# A nanobody on an OB domain: reading the interface mutation by mutation

The surface this nanobody covers combines β-strands with the loops around them and the N-terminal segment of the chain, and presents hydrophobic, polar and acidic side chains. It belongs to an OB domain-containing protein from a Candidatus Aenigmatarchaeota archaeon. All structures and binding effects described here come from computation, not measurement.

Target: MAGFKTEPSVWRRVSEINPNLDTRVRILGKIIDPQEGFFVMDDGSGNITVSYSDESPKPEELKQGLLVRVIGFVIPSEPIELQAEIIHDMSKLNTKYLDILRS

Starting nanobody: QVQLVESGGGLVQAGGSLRLSCAASGFTGRILMMAWYRQAPGKEREWVAAIIIKGIDKRYADSVKGRFTISRDNAKNTVYLQMNSLKPEDTAVYYCNVIMRGPSGRLEDYWGQGTQVTVSA

Structure prediction before any mutation:
């Protein structure tokens, strides 16, 4: 059967992303290199390039140091990249809840 | 309705070639990536090759570089996997994967049913 169902995203640290198995992931980290149409983010385990378009729901300003959660699709290769589906501003999140969400 | 129709699998002797096709139709959104994955019995699925739409950026797993070529017919939304110099370890069910942006702006992925490739020694 041609598959219609999109699997739920999984929480990952950047270093844990497996391009063979992971297609849709959630990652949490800080923007370290904002550019037009993409940024590099770092979550303490590694960094990853995240591409986005005007169609991706996102914060009005994607600036260096902003804490974000990205839900996106893995572009497999070396190095891996993400294509953002949604980018959430997480700057107001209580940090003790971050550990629970990541576990 | 979105449909992915895979074809081209079969039995081949080591050193031979096969060409897989995945025809995608019924989309109302924009295709962003088309890819091939494979899964051998008792093993986890693995990525094989991907083509980022507009057809410029092609990516391959190390195990298939130089032997496999991904290509796309832009007019037909069809992706191909040319598999040369096949080895018994290439034996697997090969799955087509398409990622698209739907009308709401959300990303969606679709999987085909798979086509069996069997490479005999």
């Amino acid at each position: 059967m041609a598959g219609f169902k999109t699997e739920p995203s999984v929480w990952r640290r950047v270093s844990e992303i497996n391009p063979n198995l992971d297609t849709r992931v959630r990652i949490l980290g800080k923007i370290i290199d904002p550019q037009e149409g993409f940024f590099v983010m770092d979550d303490g385990s590694g960094n990853i390039t995240v591409s986005y378009s005007d169609e991706s729901p996102k914060p009005e300003e994607l600036k260096q140091g902003l804490l974000v959660r990205v839900i996106g699709f893995v572009i497999p290769s070396e190095p891996i990249e993400l294509q953002a589906e949604i980018i959430h501003d997480m700057s107001k999140l209580n940090t003790k809840y971050l550990d629970i969400l990541r576990s | 309705q979105v449909q992915l129709v895979e074809s081209g699998g079969g039995l081949v002797q080591a050193g031979g070639s096969l060409r897989l096709s995945c025809a995608a139709s019924g989309f109302t959104g924009r295709i962003l990536m088309m890819a091939w994955y494979r899964q051998a019995p008792g093993k986890e699925r693995e990525w094989v090759a991907a083509i980022i739409i507009k057809g410029i950026d092609k990516r391959y797993a190390d195990s298939v570089k130089g032997r496999f070529t991904i290509s796309r017919d832009n007019a037909k939304n069809t992706v191909y996997l040319q598999m040369n110099s096949l080895k018994p370890e290439d034996t697997a069910v090969y799955y087509c994967n398409v990622i698209m942006r739907g009308p709401s702006g959300r990303l969606e992925d679709y999987w085909g049913q798979g086509t069996q490739v069997t490479v005999s020694a």

Residues are numbered sequentially along each chain, not by an antibody scheme. Each step mutates the parent, meaning the best design so far, and is judged against it.

## Step 1: R30S/I99V

With R30S/I99V applied, predicted binding is about the same. In the binder's CDR1, Ser30 gives up the salt bridge that arginine makes to target Glu55. In CDR3, Val99 rests against target Phe73 as isoleucine does, and binder Leu107 gains a backbone hydrogen bond to target Arg24. These changes may be minor or may offset one another. The parent stays.

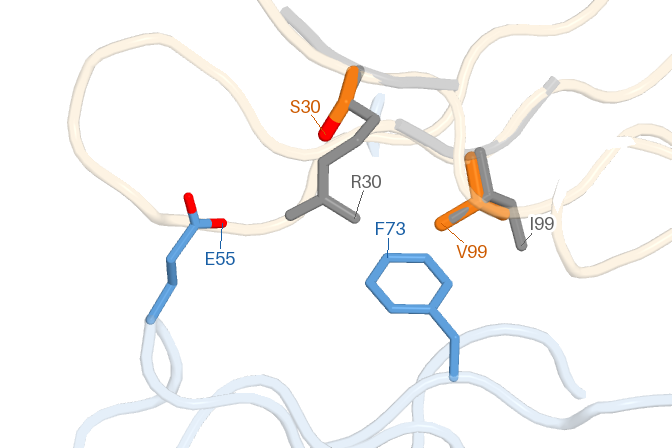
R30S/I99V beside target Glu55 and Phe73, with old side chains gray, new ones orange and target residues blue. Each close-up shows one of several predicted models, with close polar atoms joined by dashes; a bond that most other predictions lack is treated as absent in the text.

## Step 2: M33F

The predicted effect of M33F is weaker engagement of the target. Methionine at this CDR1 position lies against target Pro76, and phenylalanine reaches Ile75 as well. However, the backbone hydrogen bond from binder Asp109 to target Thr6 disappears. The rigid ring may be hard to accommodate in this parent without disturbing other contacts, and it is not kept.

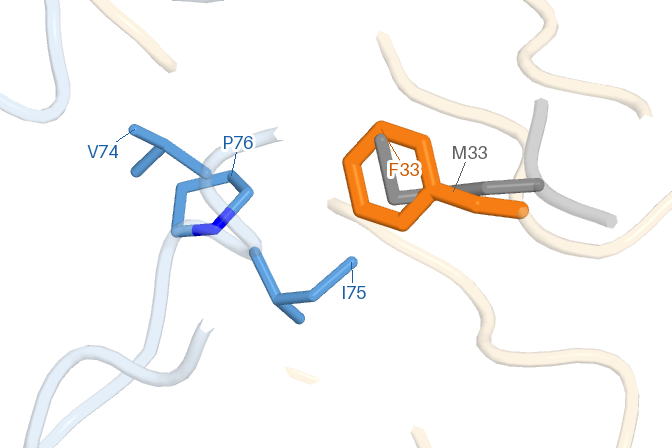
M33F with target Val74, Ile75 and Pro76.

## Step 3: I99S

The I99S variant is predicted to be severely impaired. Binder Ile99 lies against the ring of target Phe73, whereas with serine no reliable pose emerges. Since valine keeps that contact, the likely requirement is a nonpolar side chain, which a small hydroxyl-bearing residue cannot supply. Ile99 remains.

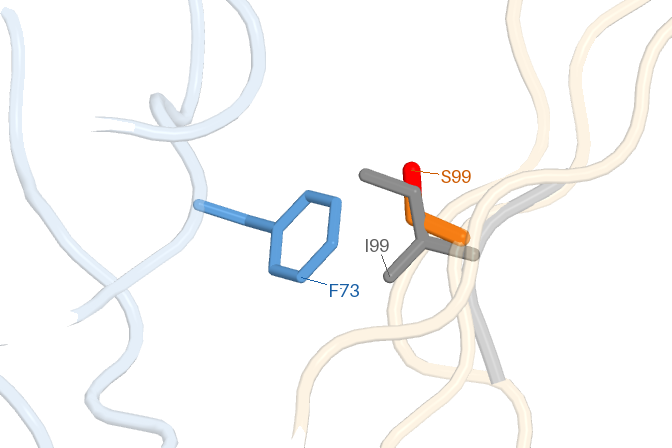
I99S laid onto the parent's pose, beside target Phe73.

## Step 4: L107M

In the modelled complex, the L107M variant binds more favorably than the parent. Both side chains at this CDR3 position contact target Phe73 and Glu85, but Met107 adds a backbone hydrogen bond to Glu85. Unbranched, flexible methionine may let the loop settle better against the strand, outweighing a lost contact between binder Trp111 and target Thr23. This variant becomes the parent.

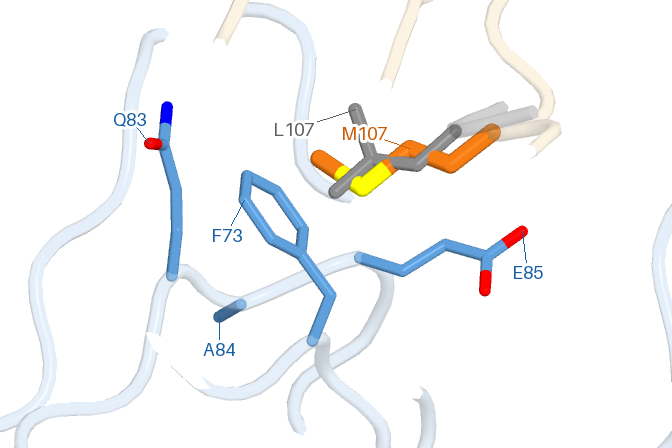
L107M with target Phe73, Gln83, Ala84 and Glu85.

## Step 5: L32G/K54R/R101H

The L32G/K54R/R101H binder is expected to underperform the parent. In CDR3, Arg101 lies along target Glu55, forms a salt bridge with it and hydrogen-bonds to Ser56; histidine only grazes Glu55 and Gln83. Binder position 32 has no stable contact before or after, and Arg54 in CDR2 merely brushes target Ser53. The lost polar bonds are a plausible cause, though no mutation is isolated here. All three are dropped.

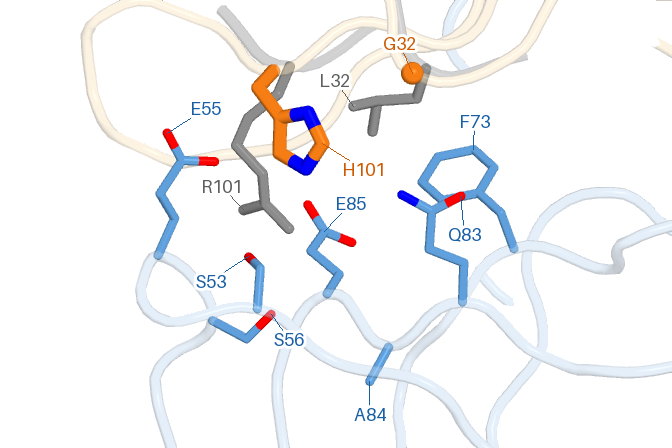
R101H and L32G near target Ser53, Glu55, Ser56 and Gln83.

## Step 6: R59N

For the binder carrying R59N, the computed association is less favorable. Arg59 in CDR2 hydrogen-bonds to target Ser77 and forms a salt bridge with Glu81. Shorter, neutral asparagine still touches Ser77 but makes neither bond, and binder Trp47 also loses contact with that serine. Length and positive charge both appear useful here, and Arg59 stays.

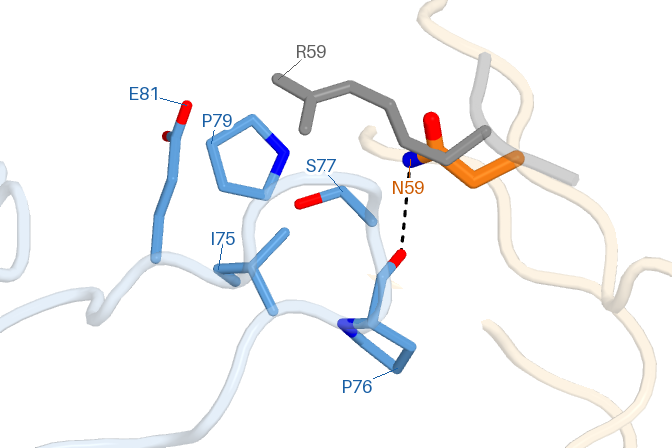
R59N with target Pro76, Ser77 and Glu81.

## Step 7: R30E/L32N/R59Y

With R30E/L32N/R59Y applied, predicted binding falls sharply. No dependable pose is found, so only the parent's contacts can guide an explanation. The binder loses the arginines that pair with target Glu55 and Glu81, and Glu30 could repel Glu55. Leu32 has no stable contact to lose. The blame cannot be apportioned, and the parent is unchanged.

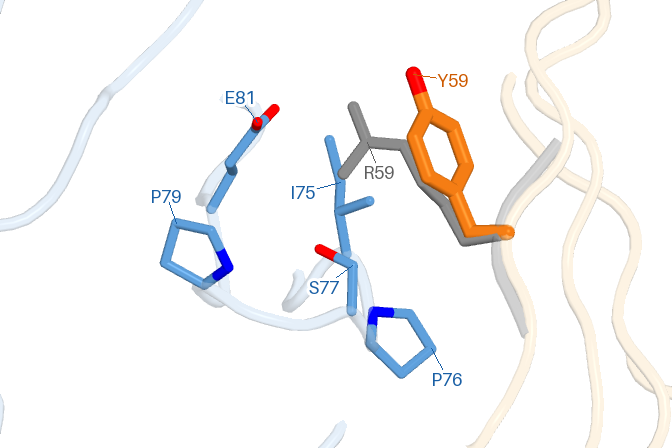
R59Y laid onto the parent's pose, near target Ser77 and Glu81.

## Step 8: R101K

The predicted effect of R101K is reduced binding. Binder Lys101 preserves the salt bridge to target Glu55 but loses arginine's packing against that residue and its hydrogen bond to Ser56. A hydrogen bond gained between binder Gln113 and the backbone of target Met1 does not compensate. Charge alone is apparently insufficient at position 101, and lysine is not adopted.

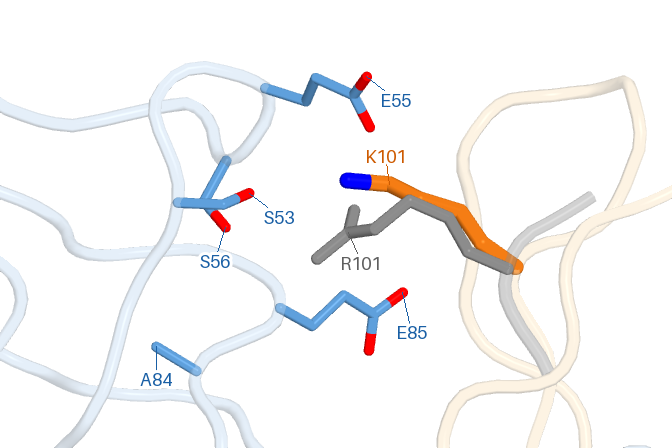
R101K with target Ser53, Glu55 and Ser56.

## Step 9: I52L/I99V

The I52L/I99V variant is predicted to be an improved binder. Each mutation keeps its hydrophobic partner: Leu52 in CDR2 meets target Ile75, and Val99 meets target Phe73. Nearby, binder Leu32 now contacts target Gln83, and binder Met33 reaches target Ile75. Subtle reshaping may let CDR1 sit closer, although neither mutation can be credited alone. Both are carried forward.

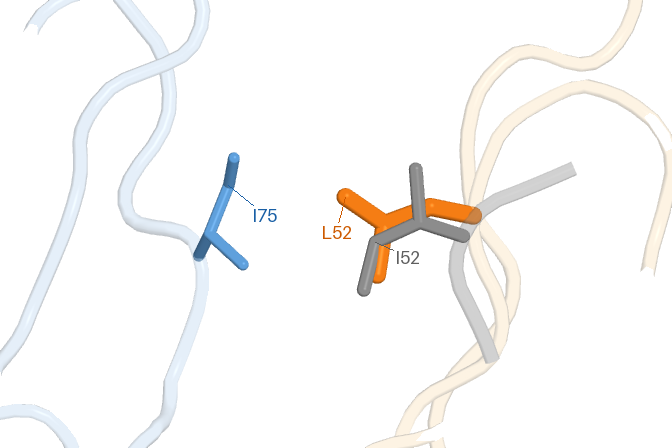
I52L beside target Ile75.

## Step 10: R59V/R101Q

In the model, the R59V/R101Q variant binds far less favorably than the parent. Binder Val59 touches target Ser77 but loses the hydrogen bond to it and the salt bridge to Glu81. Binder Gln101 hydrogen-bonds to target Ser53 and Ser56, giving up arginine's hold on Glu55 and the Ala84 backbone. Binder Met33 also loses target Ile75 and Pro76, and binder Trp47 loses Ser77. The changes at position 59 echo R59N, but the two mutations are not separated here. Neither is kept.

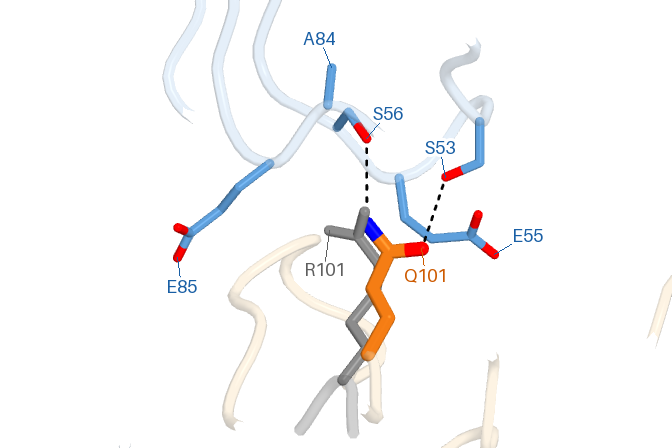
R101Q with target Ser53, Glu55, Ser56 and Ala84.

## Step 11: M33F

On the present parent, M33F is predicted to outperform methionine. Where binder Met33 touches target Ile75 and Pro76, the ring lies against Phe73 and Ile75. Binder Trp47, Met107 and Glu108 gain contacts with target Pro19, Gln83 and Thr6 respectively, while binder Leu32 loses Gln83.

The same mutation is unfavorable in step 2, where it does not reach Phe73. The intervening L107M, I52L and I99V may make room for this aromatic pairing. Phe33 joins the parent.

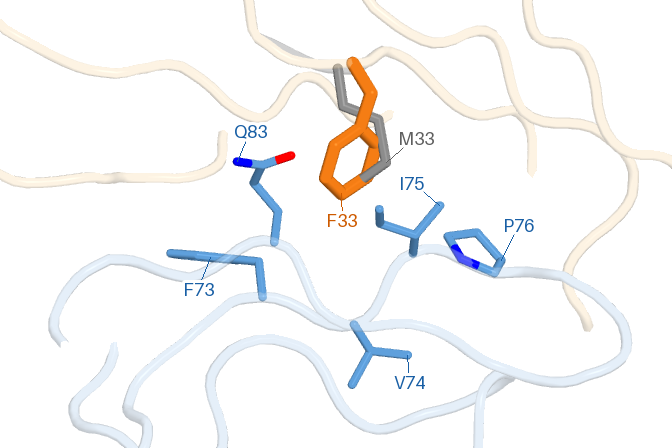
M33F with target Phe73, Ile75, Pro76 and Gln83.

## Step 12: D109Y

For the binder carrying D109Y, the computed association is strongly disfavored. Like aspartate, Tyr109 in CDR3 contacts target Phe73, and it adds packing and hydrogen bonds with Glu7 and Thr23. Yet binder Met107 loses its backbone hydrogen bond to target Arg24, and binder Glu108 its bond to target Thr6. The bulky ring may displace the loop, though the contacts do not fully explain so large a drop. Asp109 stays.

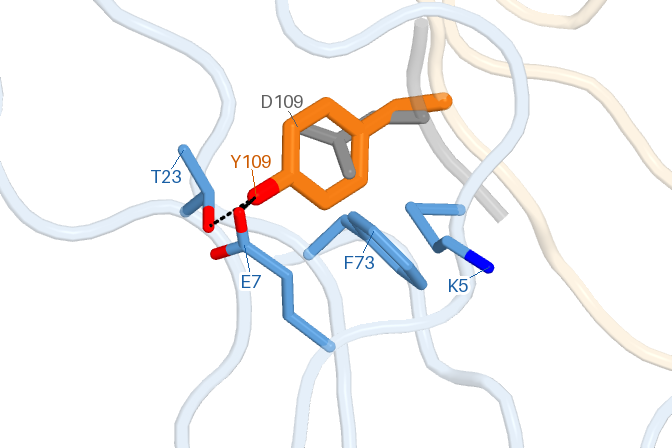
D109Y with target Lys5, Glu7, Thr23 and Phe73.

## Step 13: F33D

With F33D applied, predicted binding is greatly reduced. Binder Phe33 covers target Phe73 and Ile75, and the aspartate variant yields no trustworthy pose. A carboxylate here would presumably have to shed its water with no polar partner in return, while leaving the hydrophobic patch poorly covered. Phe33 is retained.

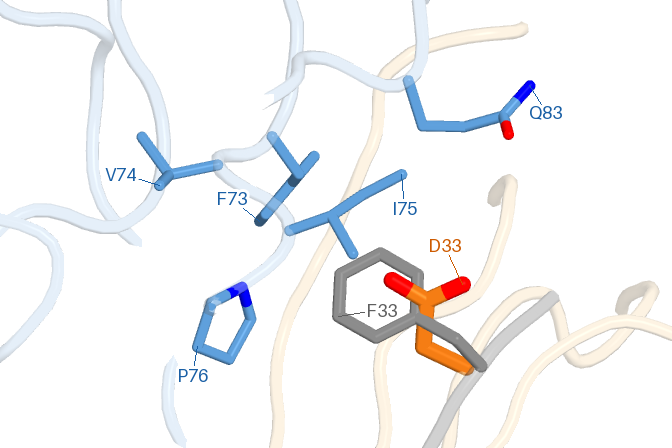
F33D laid onto the parent's pose, near target Phe73, Ile75 and Pro76.

## Step 14: I56G/D57S/R101Q

The predicted effect of I56G/D57S/R101Q is stronger engagement. Binder positions 56 and 57, in CDR2, make no stable target contact before or after. Gln101 again trades arginine's bonds to target Glu55 and Ala84 for a hydrogen bond to Ser53, keeping the one to Ser56. Binder Leu32 regains target Gln83, while binder Arg59 loses its hydrogen bond to target Ser77.

The contacts do not clearly account for the gain; altered CDR2 flexibility or removal of a negative charge could contribute. Unlike in step 10, glutamine is here accompanied by Arg59 and Phe33. All three mutations are carried forward.

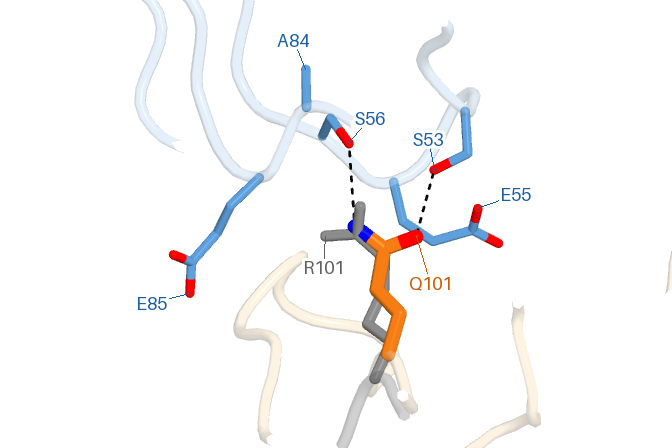
R101Q with target Ser53, Glu55, Ser56 and Ala84.

## Step 15: S104I

The S104I variant is predicted to be an equivalent binder. Serine and isoleucine at this CDR3 position both only skim target Glu55 and Pro57. The added hydrophobic bulk probably finds nothing to bury against, and the parent stays.

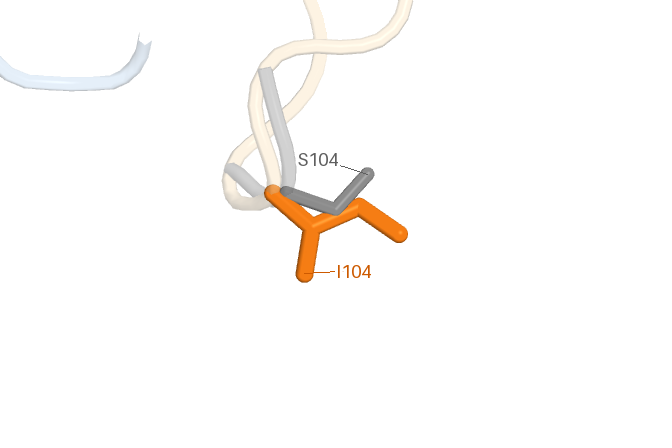
S104I, with no target residue close enough to be drawn.

## Step 16: L52F/Y110R

In the modelled complex, the L52F/Y110R variant binds less favorably than the parent. Binder Tyr110, in CDR3, lies against target Gly3 and Phe4, whereas arginine makes no lasting contact. Binder Phe52 keeps target Ile75, but binder Phe33 loses target Phe73, perhaps through crowding. New hydrogen bonds from binder Asp109 to target Thr6 do not make up the difference. Either mutation could be responsible, and both are dropped.

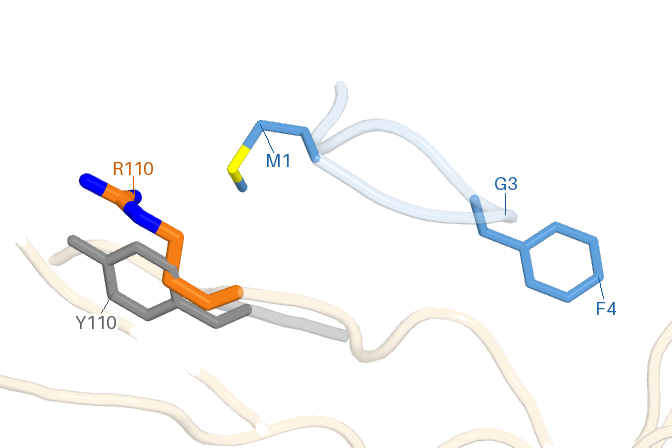
Y110R with target Met1, Gly3 and Phe4.

## The resulting design

The best design is that of step 14, carrying M33F/I52L/I56G/D57S/I99V/R101Q/L107M. It is predicted to bind far better than the starting nanobody, and its interface is modelled with confidence.

Final nanobody: QVQLVESGGGLVQAGGSLRLSCAASGFTGRILFMAWYRQAPGKEREWVAAILIKGGSKRYADSVKGRFTISRDNAKNTVYLQMNSLKPEDTAVYYCNVVMQGPSGRMEDYWGQGTQVTVSA

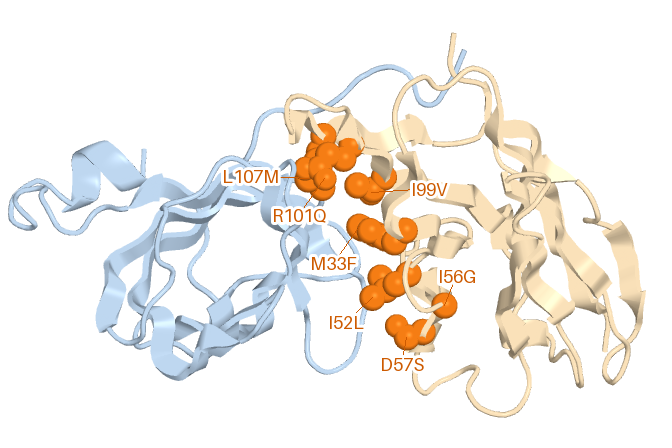
The whole final complex, with the target pale blue, the binder pale orange and side chains that differ from the start as orange spheres.

## What this target wants from a binder

The predictions favor close-fitting nonpolar cover for target Phe73 and Ile75. On the binder this means a branched aliphatic residue at 99, methionine at 107, leucine or isoleucine at 52, and phenylalanine at 33 once its neighbors suit it.

Around this core, they favor binder Arg59 for its reach to target Glu81. Binder position 101 suits arginine or, in the right background, glutamine, both of which hydrogen-bond to target Ser56. Binder Arg30 pairs with target Glu55 but seems less critical. In the final model, binder Tyr110 and framework Trp111 hold the target's N-terminal segment, while framework Tyr37, Arg45 and Trp47 meet the loop around target Asn20, although these framework positions are untested.

The predictions argue against serine at binder position 99, aspartate at 33, tyrosine at 109, lysine at 101 and short neutral residues at 59. Extra contacts do not guarantee better predicted binding, and a mutation that is unfavorable in one parent may merit another look once its surroundings change.